The target is a Trm112p-like protein from Pentapetalae.

Target sequence: MRLITHNMLSCNIKGVTNGFPLKIEAEKVIEKEVDFNPEFLRHMFAKIEWKALVEAARSLGYAELPEDSSDATAIESSVDDESLLKKLHHALLELHLEEGALVCPETGRKFPVNKGIPNMLLHEDEV

Starting minibinder sequence: SNNALVKFLEGMSQDELKKWIEKNIDDKSMVKILKDLVDDYFKFKKNGDLKSAKKMVEFIAGLIQAFIPSQ

Modelled complex:
């Protein structure tokens, strides 16, 4: 599971109102190269839930993202904007959770991740 | 997200959607990213995780809308 996918997932248990971001319990993390596309990354920066990405990246062992999005707003006006875009690129697209769990922050319900695929299916009593 | 575009994408097979992306998007690195997201979308569908599949295809539609020429 890439963190671009993690950033769009939430707990869908009936009655859960604060099911985002999902916490990560990492058992196996791999890295896969992806071609750098600065235009894509600038678009994603405007859409991503930044604090959720920073927390998720740290859970996968990557702590180089700025914690506050206000520090990241320099991307558009900075001479060195590709430095931050390359960090975003690595966290968003190149880190993979292969084995572990995603955890509802409200209920503590664990959703297994196996072979990079989260199983977000709910039990009958959860719908 | 664009409901009409989402419904259009939902009507395609995995191979049809990947070929459609290759034909309609010029940026090679964008095509690779979108095809990987399409693979993830179909994995959610195969597992019966229709809520995650829906979020994924809506996200793919949003990217397509942003990066396809408007003509």
């Amino acid at each position: 599971m890439r963190l671009i996918t993690h950033n769009m997932l939430s707990c869908n248990i009936k009655g859960v109102t604060n099911g985002f971001p999902l916490k990560i319990e990492a058992e196996k993390v791999i890295e896969k190269e992806v071609d750098f596309n600065p235009e894509f990354l600038r678009h994603m920066f405007a859409k991503i839930e930044w604090k959720a990405l920073v927390e998720a990246a740290r859970s996968l062992g990557y702590a180089e993202l700025p914690e506050d999005s206000s520090d990241a707003t320099a991307i558009e006006s900075s001479v060195d904007d590709e430095s931050l875009l390359k960090k975003l690129h690595h966290a968003l697209l190149e880190l993979h959770l292969e084995e572990g769990a995603l955890v509802c922050p409200e209920t503590g319900r664990k959703f297994p991740v196996n072979k990079g695929i989260p199983n977000m299916l709910l039990h009958e009593d959860e719908v | 997200s664009n409901n009409a575009l989402v419904k259009f994408l939902e009507g395609m097979s995995q191979d049809e959607l990947k070929k459609w992306i290759e034909k309609n998007i010029d940026d090679k690195s964008m095509v690779k990213i979108l095809k990987d997201l399409v693979d993830d979308y179909f994995k959610f569908k195969k597992n019966g995780d229709l809520k995650s599949a829906k979020k994924m295809v809506e996200f793919i539609a949003g990217l397509i809308q942003a990066f396809i020429p408007s003509q």

The structures and binding effects described here, however plausible, were all computed rather than measured.

## Step 1: Asn47 to Gln, Lys51 to Tyr

The binder's Asn47, on helix 3, only grazed the target's Ile117 and Leu121, while Lys51, on helix 4, rested against the target's Asn12. Our calculations indicated that mutating them to Gln and Tyr favored complex formation, and this variant became the parent sequence. Gln47 hydrogen-bonded to the backbone of the target's Pro118, and Tyr51 stayed against Asn12. Glutamine's extra reach may have helped, though the mutations were not tested separately.

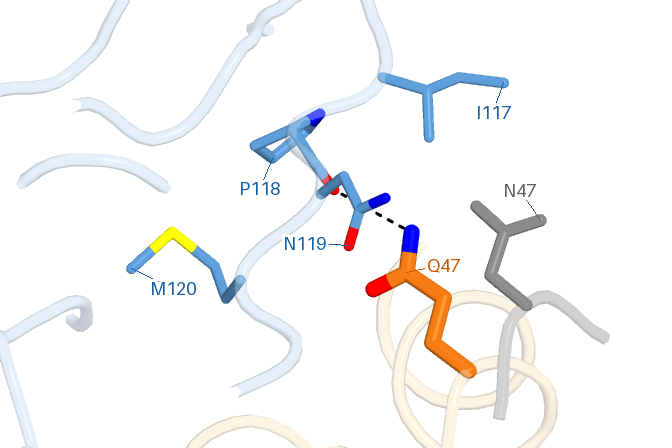
Asn47 to Gln beside the target's Ile117 to Met120, with the old side chain gray, the new one orange and target residues blue. Each close-up shows one of several predicted models, with close polar atoms joined by dashes; only those that persist from model to model count as bonds in the text.

## Step 2: Met30 to Phe, Phe59 to Trp

The binder's Met30 leaned on the target's Phe40, and Phe59, on helix 4, sat against the target's Ile4, Met8 and Met44. Introducing Phe30 and Trp59 was predicted to impair binding, so both were dropped. Each new ring kept its predecessor's partners, leaving no clear explanation in the contacts, though the added bulk may have been awkward to fit.

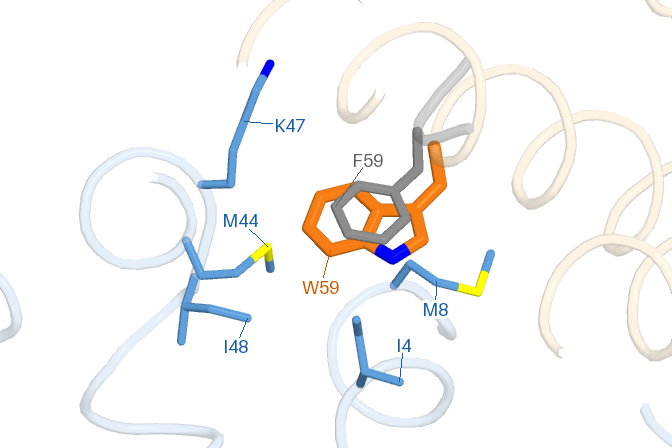
Phe59 to Trp, with the target's Ile4, Met8, Met44, Lys47 and Ile48.

## Step 3: Asp36 to Glu, Phe67 to Thr

The binder's Asp36 formed a salt bridge with the target's Arg2, and Phe67, on helix 4, lay across the target's Glu39, Phe40 and His43. In silico, the Glu36 and Thr67 variant's affinity declined relative to the parent sequence, which was retained. Glu36 preserved the salt bridge, but Thr67 made no lasting contact, so the missing ring was the likelier cause.

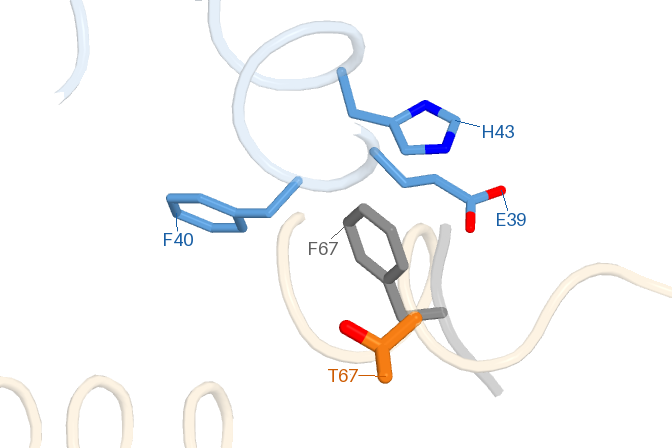
Phe67 to Thr, with the target's Glu39, Phe40 and His43.

## Step 4: Ser29 to Ala, Asp36 to Leu

These mutations replaced two polar side chains on helix 3: Ser29, hydrogen-bonded to the target's Asn37, and Asp36, paired with the target's Arg2. By our calculations, they were roughly neutral toward complex formation, and neither was kept. Ala29 still touched Asn37, Leu36 met Arg2 and the target's Val34, and the binder's Asp40 took over the salt bridge. The new contacts may have offset the lost ones.

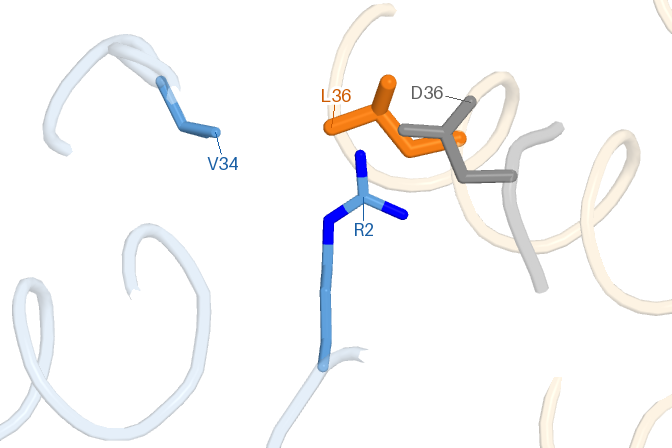
Asp36 to Leu, with the target's Arg2 and Val34.

## Step 5: Asp40 to Gln, Phe67 to Asn

The binder's Asp40 hydrogen-bonded to the target's Thr5, while Phe67 covered the target's Glu39, Phe40 and His43. When introduced into this binder, Gln40 and Asn67 severely impaired predicted binding and were discarded. Gln40 touched the target's Pro118 instead of bonding to Thr5, and Asn67 only brushed Phe40. As in step 3, a small polar residue seemed a poor substitute for the ring, and the lost hydrogen bond may have added to the cost.

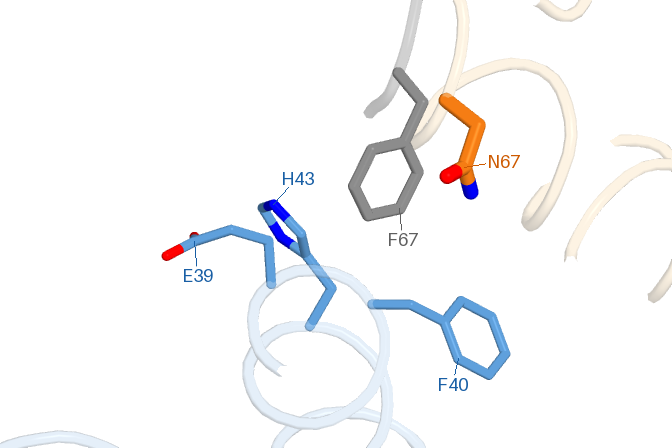
Phe67 to Asn, with the target's Glu39, Phe40 and His43.

## Step 6: Gln47 to Phe, Asp49 to Asn

The binder's Gln47 bonded to the backbone of the target's Pro118, and Asp49, in the loop after helix 3, touched the target's Met120. With Phe47 and Asn49, modelled affinity fell below that of the parent sequence, which stayed in place. Phe47 lay against the target's Ile117, and Asn49 made only glancing contacts. Phenylalanine's side chain cannot replace an amide's hydrogen bond, which may explain part of the decline.

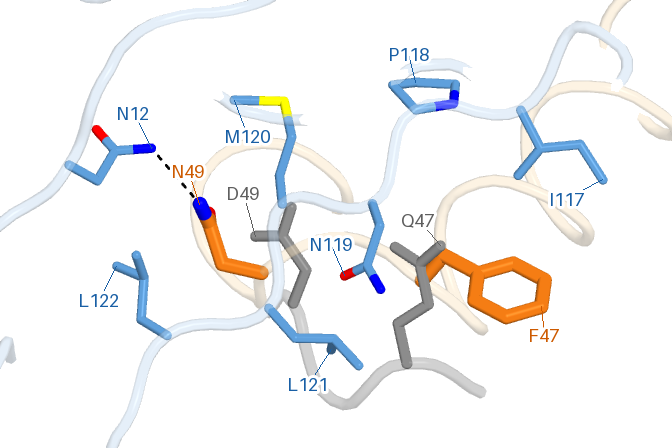
Gln47 to Phe and Asp49 to Asn, with the target's Asn12 and Ile117 to Leu122.

## Step 7: Met30 to Gln, Phe59 to Leu

The binder's Met30 contacted the target's Phe40, and Phe59 occupied the patch formed by the target's Ile4, Met8 and Met44. Our calculations indicated that Gln30 and Leu59 favored complex formation, making this the new parent sequence. Gln30 only skimmed the target, while Leu59 kept the whole patch, and the binder's nearby Lys55 and Met56 gained contacts with the target's Met8 and Thr5, respectively. Leucine may have let helix 4 settle more comfortably, although either mutation could have contributed.

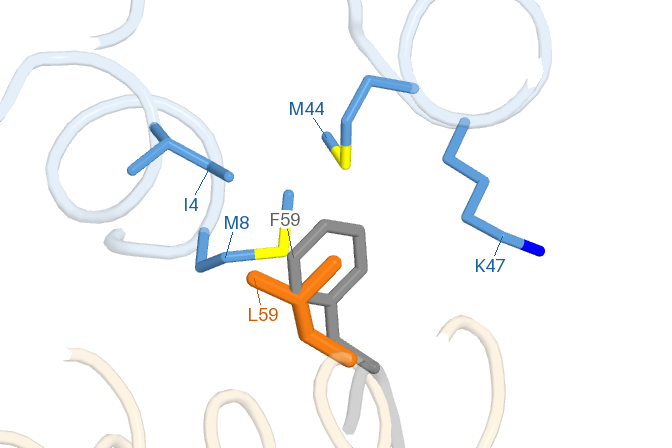
Phe59 to Leu, with the target's Ile4, Met8, Met44 and Lys47.

## Step 8: Ile33 to Val, Met56 to Phe

The binder's Ile33 nestled among the target's Val34, Phe40 and Leu93, and Met56 lay against the target's Thr5 and Met8. Introducing Val33 and Phe56 weakened predicted binding, and neither was carried forward. The shorter Val33 no longer reached Val34. Phe56 kept its partners, but the binder's Leu59 lost the target's Met44, suggesting looser hydrophobic packing on both helices.

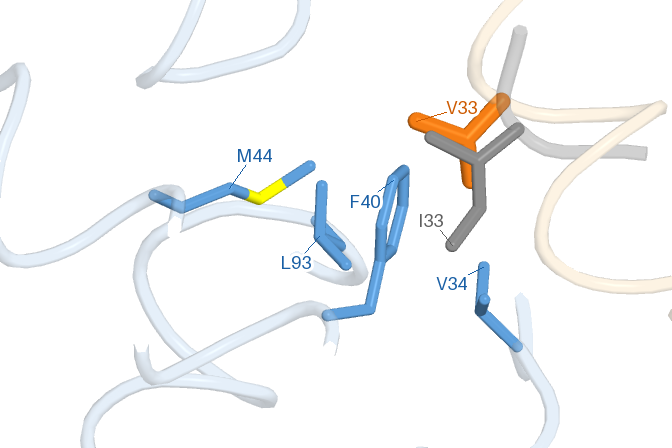
Ile33 to Val, with the target's Val34, Phe40, Met44 and Leu93.

## Step 9: Asn3 to Ala, Asp36 to Gly

The binder's Asn3, on helix 1, had no persistent contact with the target, whereas Asp36 paired with the target's Arg2. In silico, the Ala3 and Gly36 variant's affinity was on par with the parent sequence, which was kept. Ala3 stayed out of the interface, the backbone of Gly36 hydrogen-bonded to Arg2, and the binder's Asp40 again supplied a salt bridge. The charge at position 36 appeared dispensable.

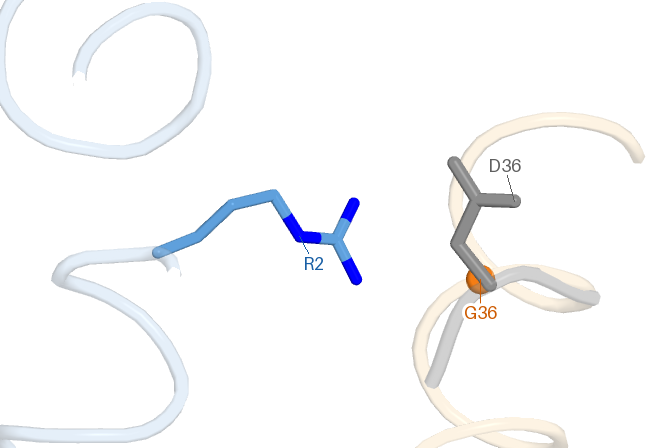
Asp36 to Gly, with the target's Arg2.

## Step 10: Leu59 to His, Ala66 to Gln

On helix 4, Leu59 touched the target's Ile4, Met8 and Met44, and Ala66 touched the target's His43. Mutating them to His and Gln was calculated to strongly disfavor complex formation, and the variant was set aside. Gln66 still met His43, but His59 lost Ile4. Placing a polar ring against this hydrophobic patch was probably costly, though Gln66 may have shared the blame.

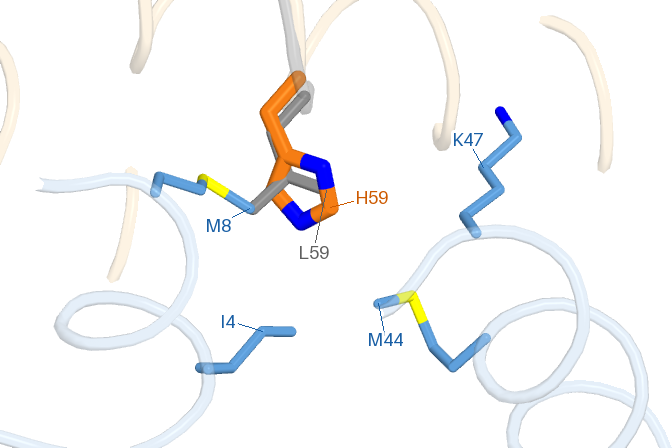
Leu59 to His, with the target's Ile4, Met8, Met44 and Lys47.

## Step 11: Leu59 to Ala, Gly62 to Ala

The binder's Leu59 spanned the target's Ile4, Met8 and Met44, while Gly62, a turn along the helix, grazed the target's Lys47. Alanine at both positions impaired predicted binding, so the parent sequence stood. Ala62 remained marginal, and Ala59 reached only Met8. A methyl group was probably too small to cover the patch.

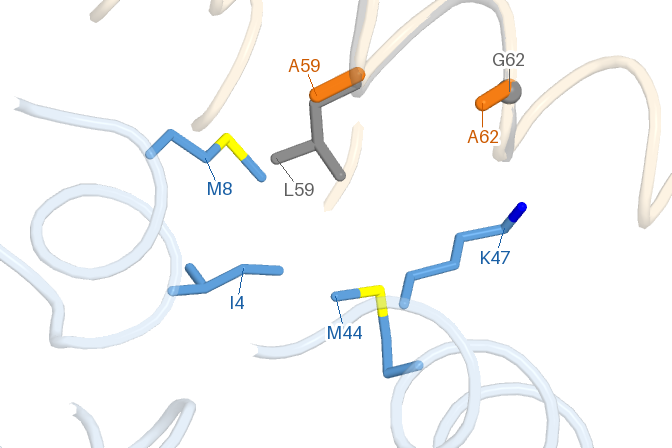
Leu59 to Ala and Gly62 to Ala, with the target's Ile4, Met8, Met44 and Lys47.

## Step 12: Lys43 to Glu, Phe44 to Met

On helix 3, Lys43 rested against the target's Ile117, and Phe44 against the target's Thr5, Leu9 and Pro118. The computed affinity of the Glu43 and Met44 variant roughly matched the parent sequence, and it was not adopted. Glu43 kept the Ile117 contact despite its reversed charge. The new methionine retained only Leu9, but hydrogen bonds gained by the binder's Asp49 and Ser52 may have compensated.

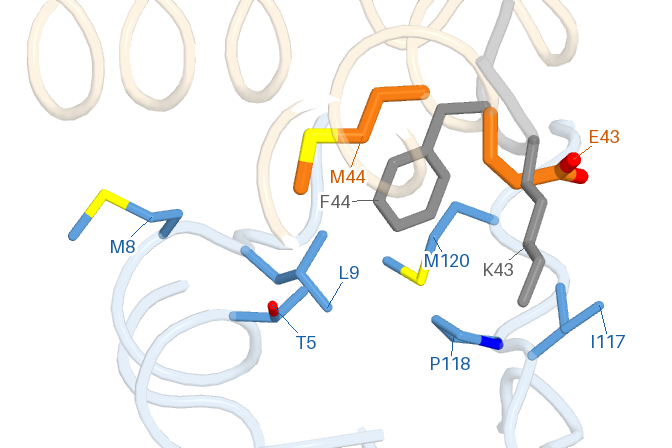
Phe44 to Met and Lys43 to Glu, with the target's Thr5, Met8, Leu9, Ile117, Pro118 and Met120.

## Step 13: Asp49 to Tyr, Leu59 to Ile

The binder's Asp49 touched the target's Met120, and Leu59 sat on the target's Ile4, Met8 and Met44. Our calculations indicated that Tyr49 and Ile59 strongly disfavored complex formation, and both were dropped. Tyr49 left Met120 and only brushed the target's Leu121, while Ile59 lost Ile4. Isoleucine branches closer to the backbone than leucine and may have fitted less well, but the loop mutation could have mattered as much.

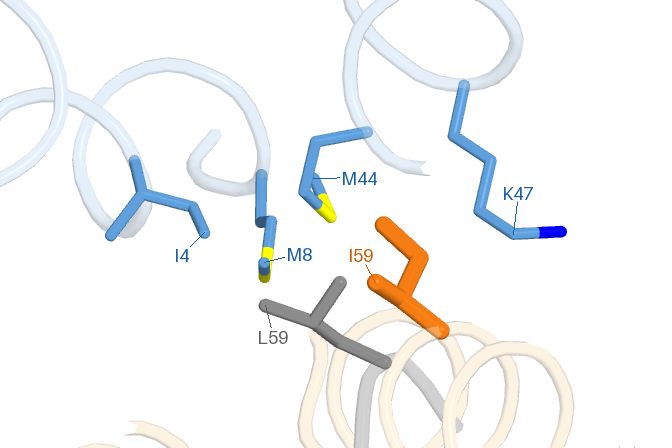
Leu59 to Ile, with the target's Ile4, Met8, Met44 and Lys47.

## Step 14: Gln47 to Ala, Asp49 to Pro

In the parent sequence's model, Gln47 now lay lightly along the target's loop from Ile117 to Leu121, and Asp49 touched Met120 in that loop. When introduced together, Ala47 and Pro49 greatly impaired predicted binding, so neither was kept. Ala47 made a backbone-to-backbone hydrogen bond with Met120, and Pro49 met the target's Leu122, but the binder's Met56 lost the target's Thr5 and Met8. Proline's rigidity may have reshaped the binder's loop and displaced helix 4.

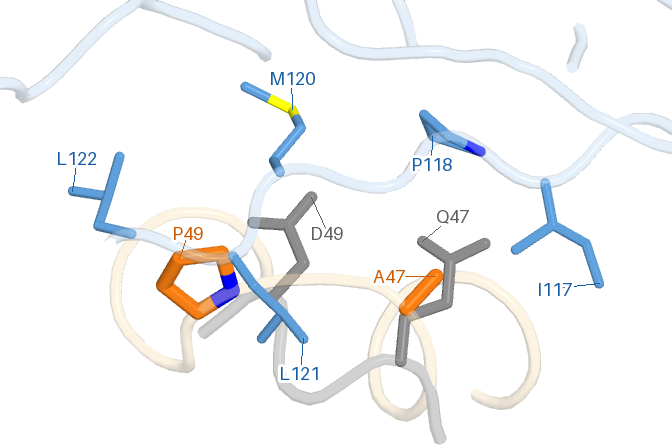
Gln47 to Ala and Asp49 to Pro, with the old binder overlaid on the new pose beside the target's Ile117, Pro118 and Met120 to Leu122.

## Step 15: Asp36 to Phe, Gly62 to Ser

The binder's Asp36 still held its salt bridge to the target's Arg2, and Gly62 sat at the fringe of the target's Lys47. In silico, the Phe36 and Ser62 variant's affinity improved, and it became the parent sequence. Phe36 lay against Arg2 and the target's Val34, Ser62 hydrogen-bonded to Lys47, and the binder's Gln30 bonded to the target's Glu39. Aromatic rings pair well with arginine, but leucine had reached the same partners in step 4 without a gain, so the ring, the new hydrogen bonds or both may have been responsible.

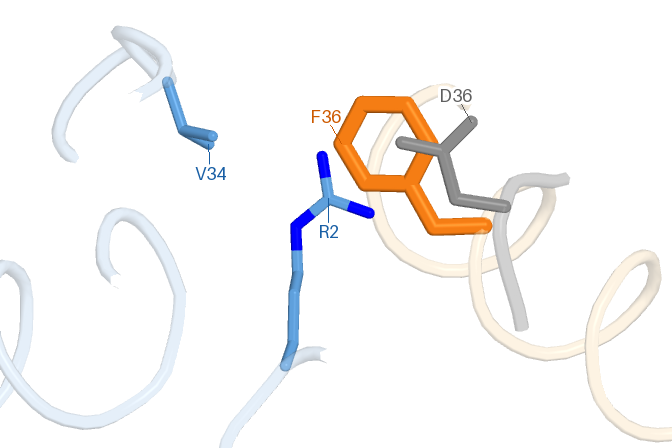
Asp36 to Phe, with the target's Arg2 and Val34.

## Step 16: Phe44 to Val, Gln47 to Met

The binder's Phe44 contacted the target's Thr5, Leu9 and Pro118, while Gln47 bonded to the Pro118 backbone and touched the target's Leu121. Val44 and Met47 were calculated to disfavor complex formation and were not retained. Val44 had no stable contact, and Met47 touched the target's Asn119 without the hydrogen bond. Valine was probably too short for a site where methionine had still reached Leu9, though either loss could account for the result.

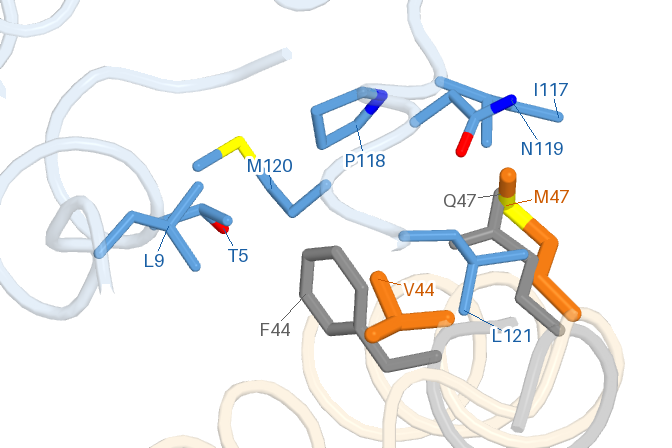
Gln47 to Met and Phe44 to Val, with the target's Thr5, Leu9 and Ile117 to Leu121.

## Step 17: Gln30 to Asn, Leu59 to Trp

The binder's Gln30 hydrogen-bonded to the target's Glu39, and Leu59 covered the target's Ile4, Met8 and Met44. Introducing Asn30 and Trp59 impaired predicted binding, leaving the parent sequence unchanged. Asn30 bonded to the target's Asn37 instead, while the binder's Asp27 lost its own bond to that residue. Trp59 traded Ile4 for the target's Ile48 and, as in step 2, may have been too bulky.

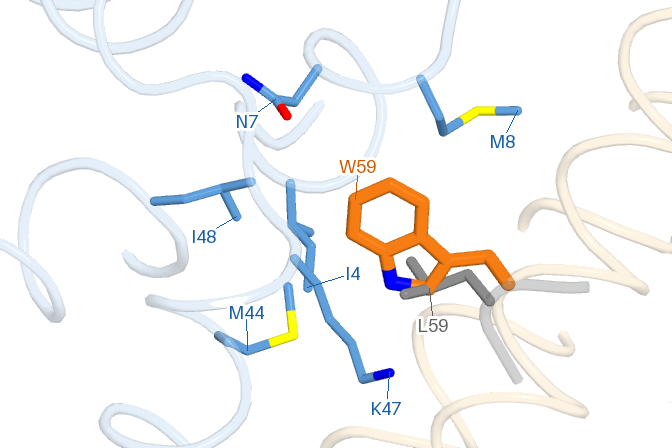
Leu59 to Trp, with the target's Ile4, Asn7, Met8, Met44, Lys47 and Ile48.

## The final design

The best design came from step 15: SNNALVKFLEGMSQDELKKWIEKNIDDKSQVKILKFLVDDYFKFKKQGDLYSAKKMVELIASLIQAFIPSQ

It carried Gln30, Phe36, Gln47, Tyr51, Leu59 and Ser62. Its predicted binding was far better than the starting design's, and its interface was modelled with confidence.

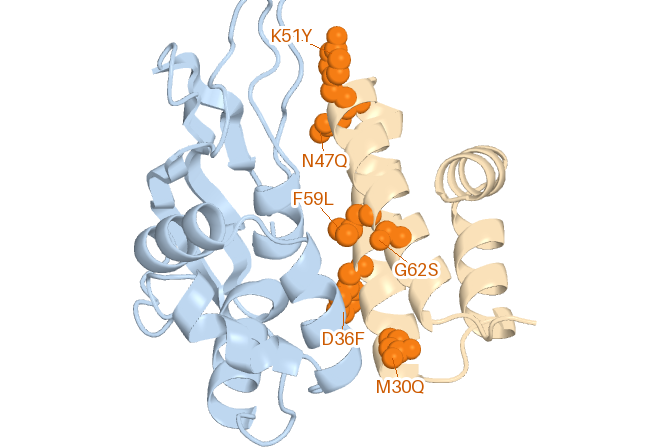
The final complex, with the target pale blue, the binder pale orange and side chains that differ from the start as orange spheres.

## What this target wants

Because mutations came in pairs, preferences at single positions are inferences. The predictions favored a hydrophobic core carried by the binder's helices 3 and 4: leucine at 59 on the target's Ile4, Met8 and Met44, phenylalanine at 67 across the target's Glu39, Phe40 and His43, and isoleucine at 33 among the target's Val34, Phe40 and Leu93. The binder's Met56 and Leu63 extended this core, along with a large nonpolar side chain at 44.

Around it, the predictions favored polar side chains that reached a partner on the target: Gln47 to the Pro118 backbone, Asp40 to Thr5, Gln30 to Glu39 and Ser62 to Lys47. Position 36 needed no negative charge, and the best design placed a ring there against the target's Arg2.

The variants predicted to bind less well suggest what to avoid on the binder: small polar residues at 67, valine at 33 or 44, loss of the amide at 47, replacement of Asp49 (especially by proline or tyrosine), and tryptophan, histidine, alanine or isoleucine at 59.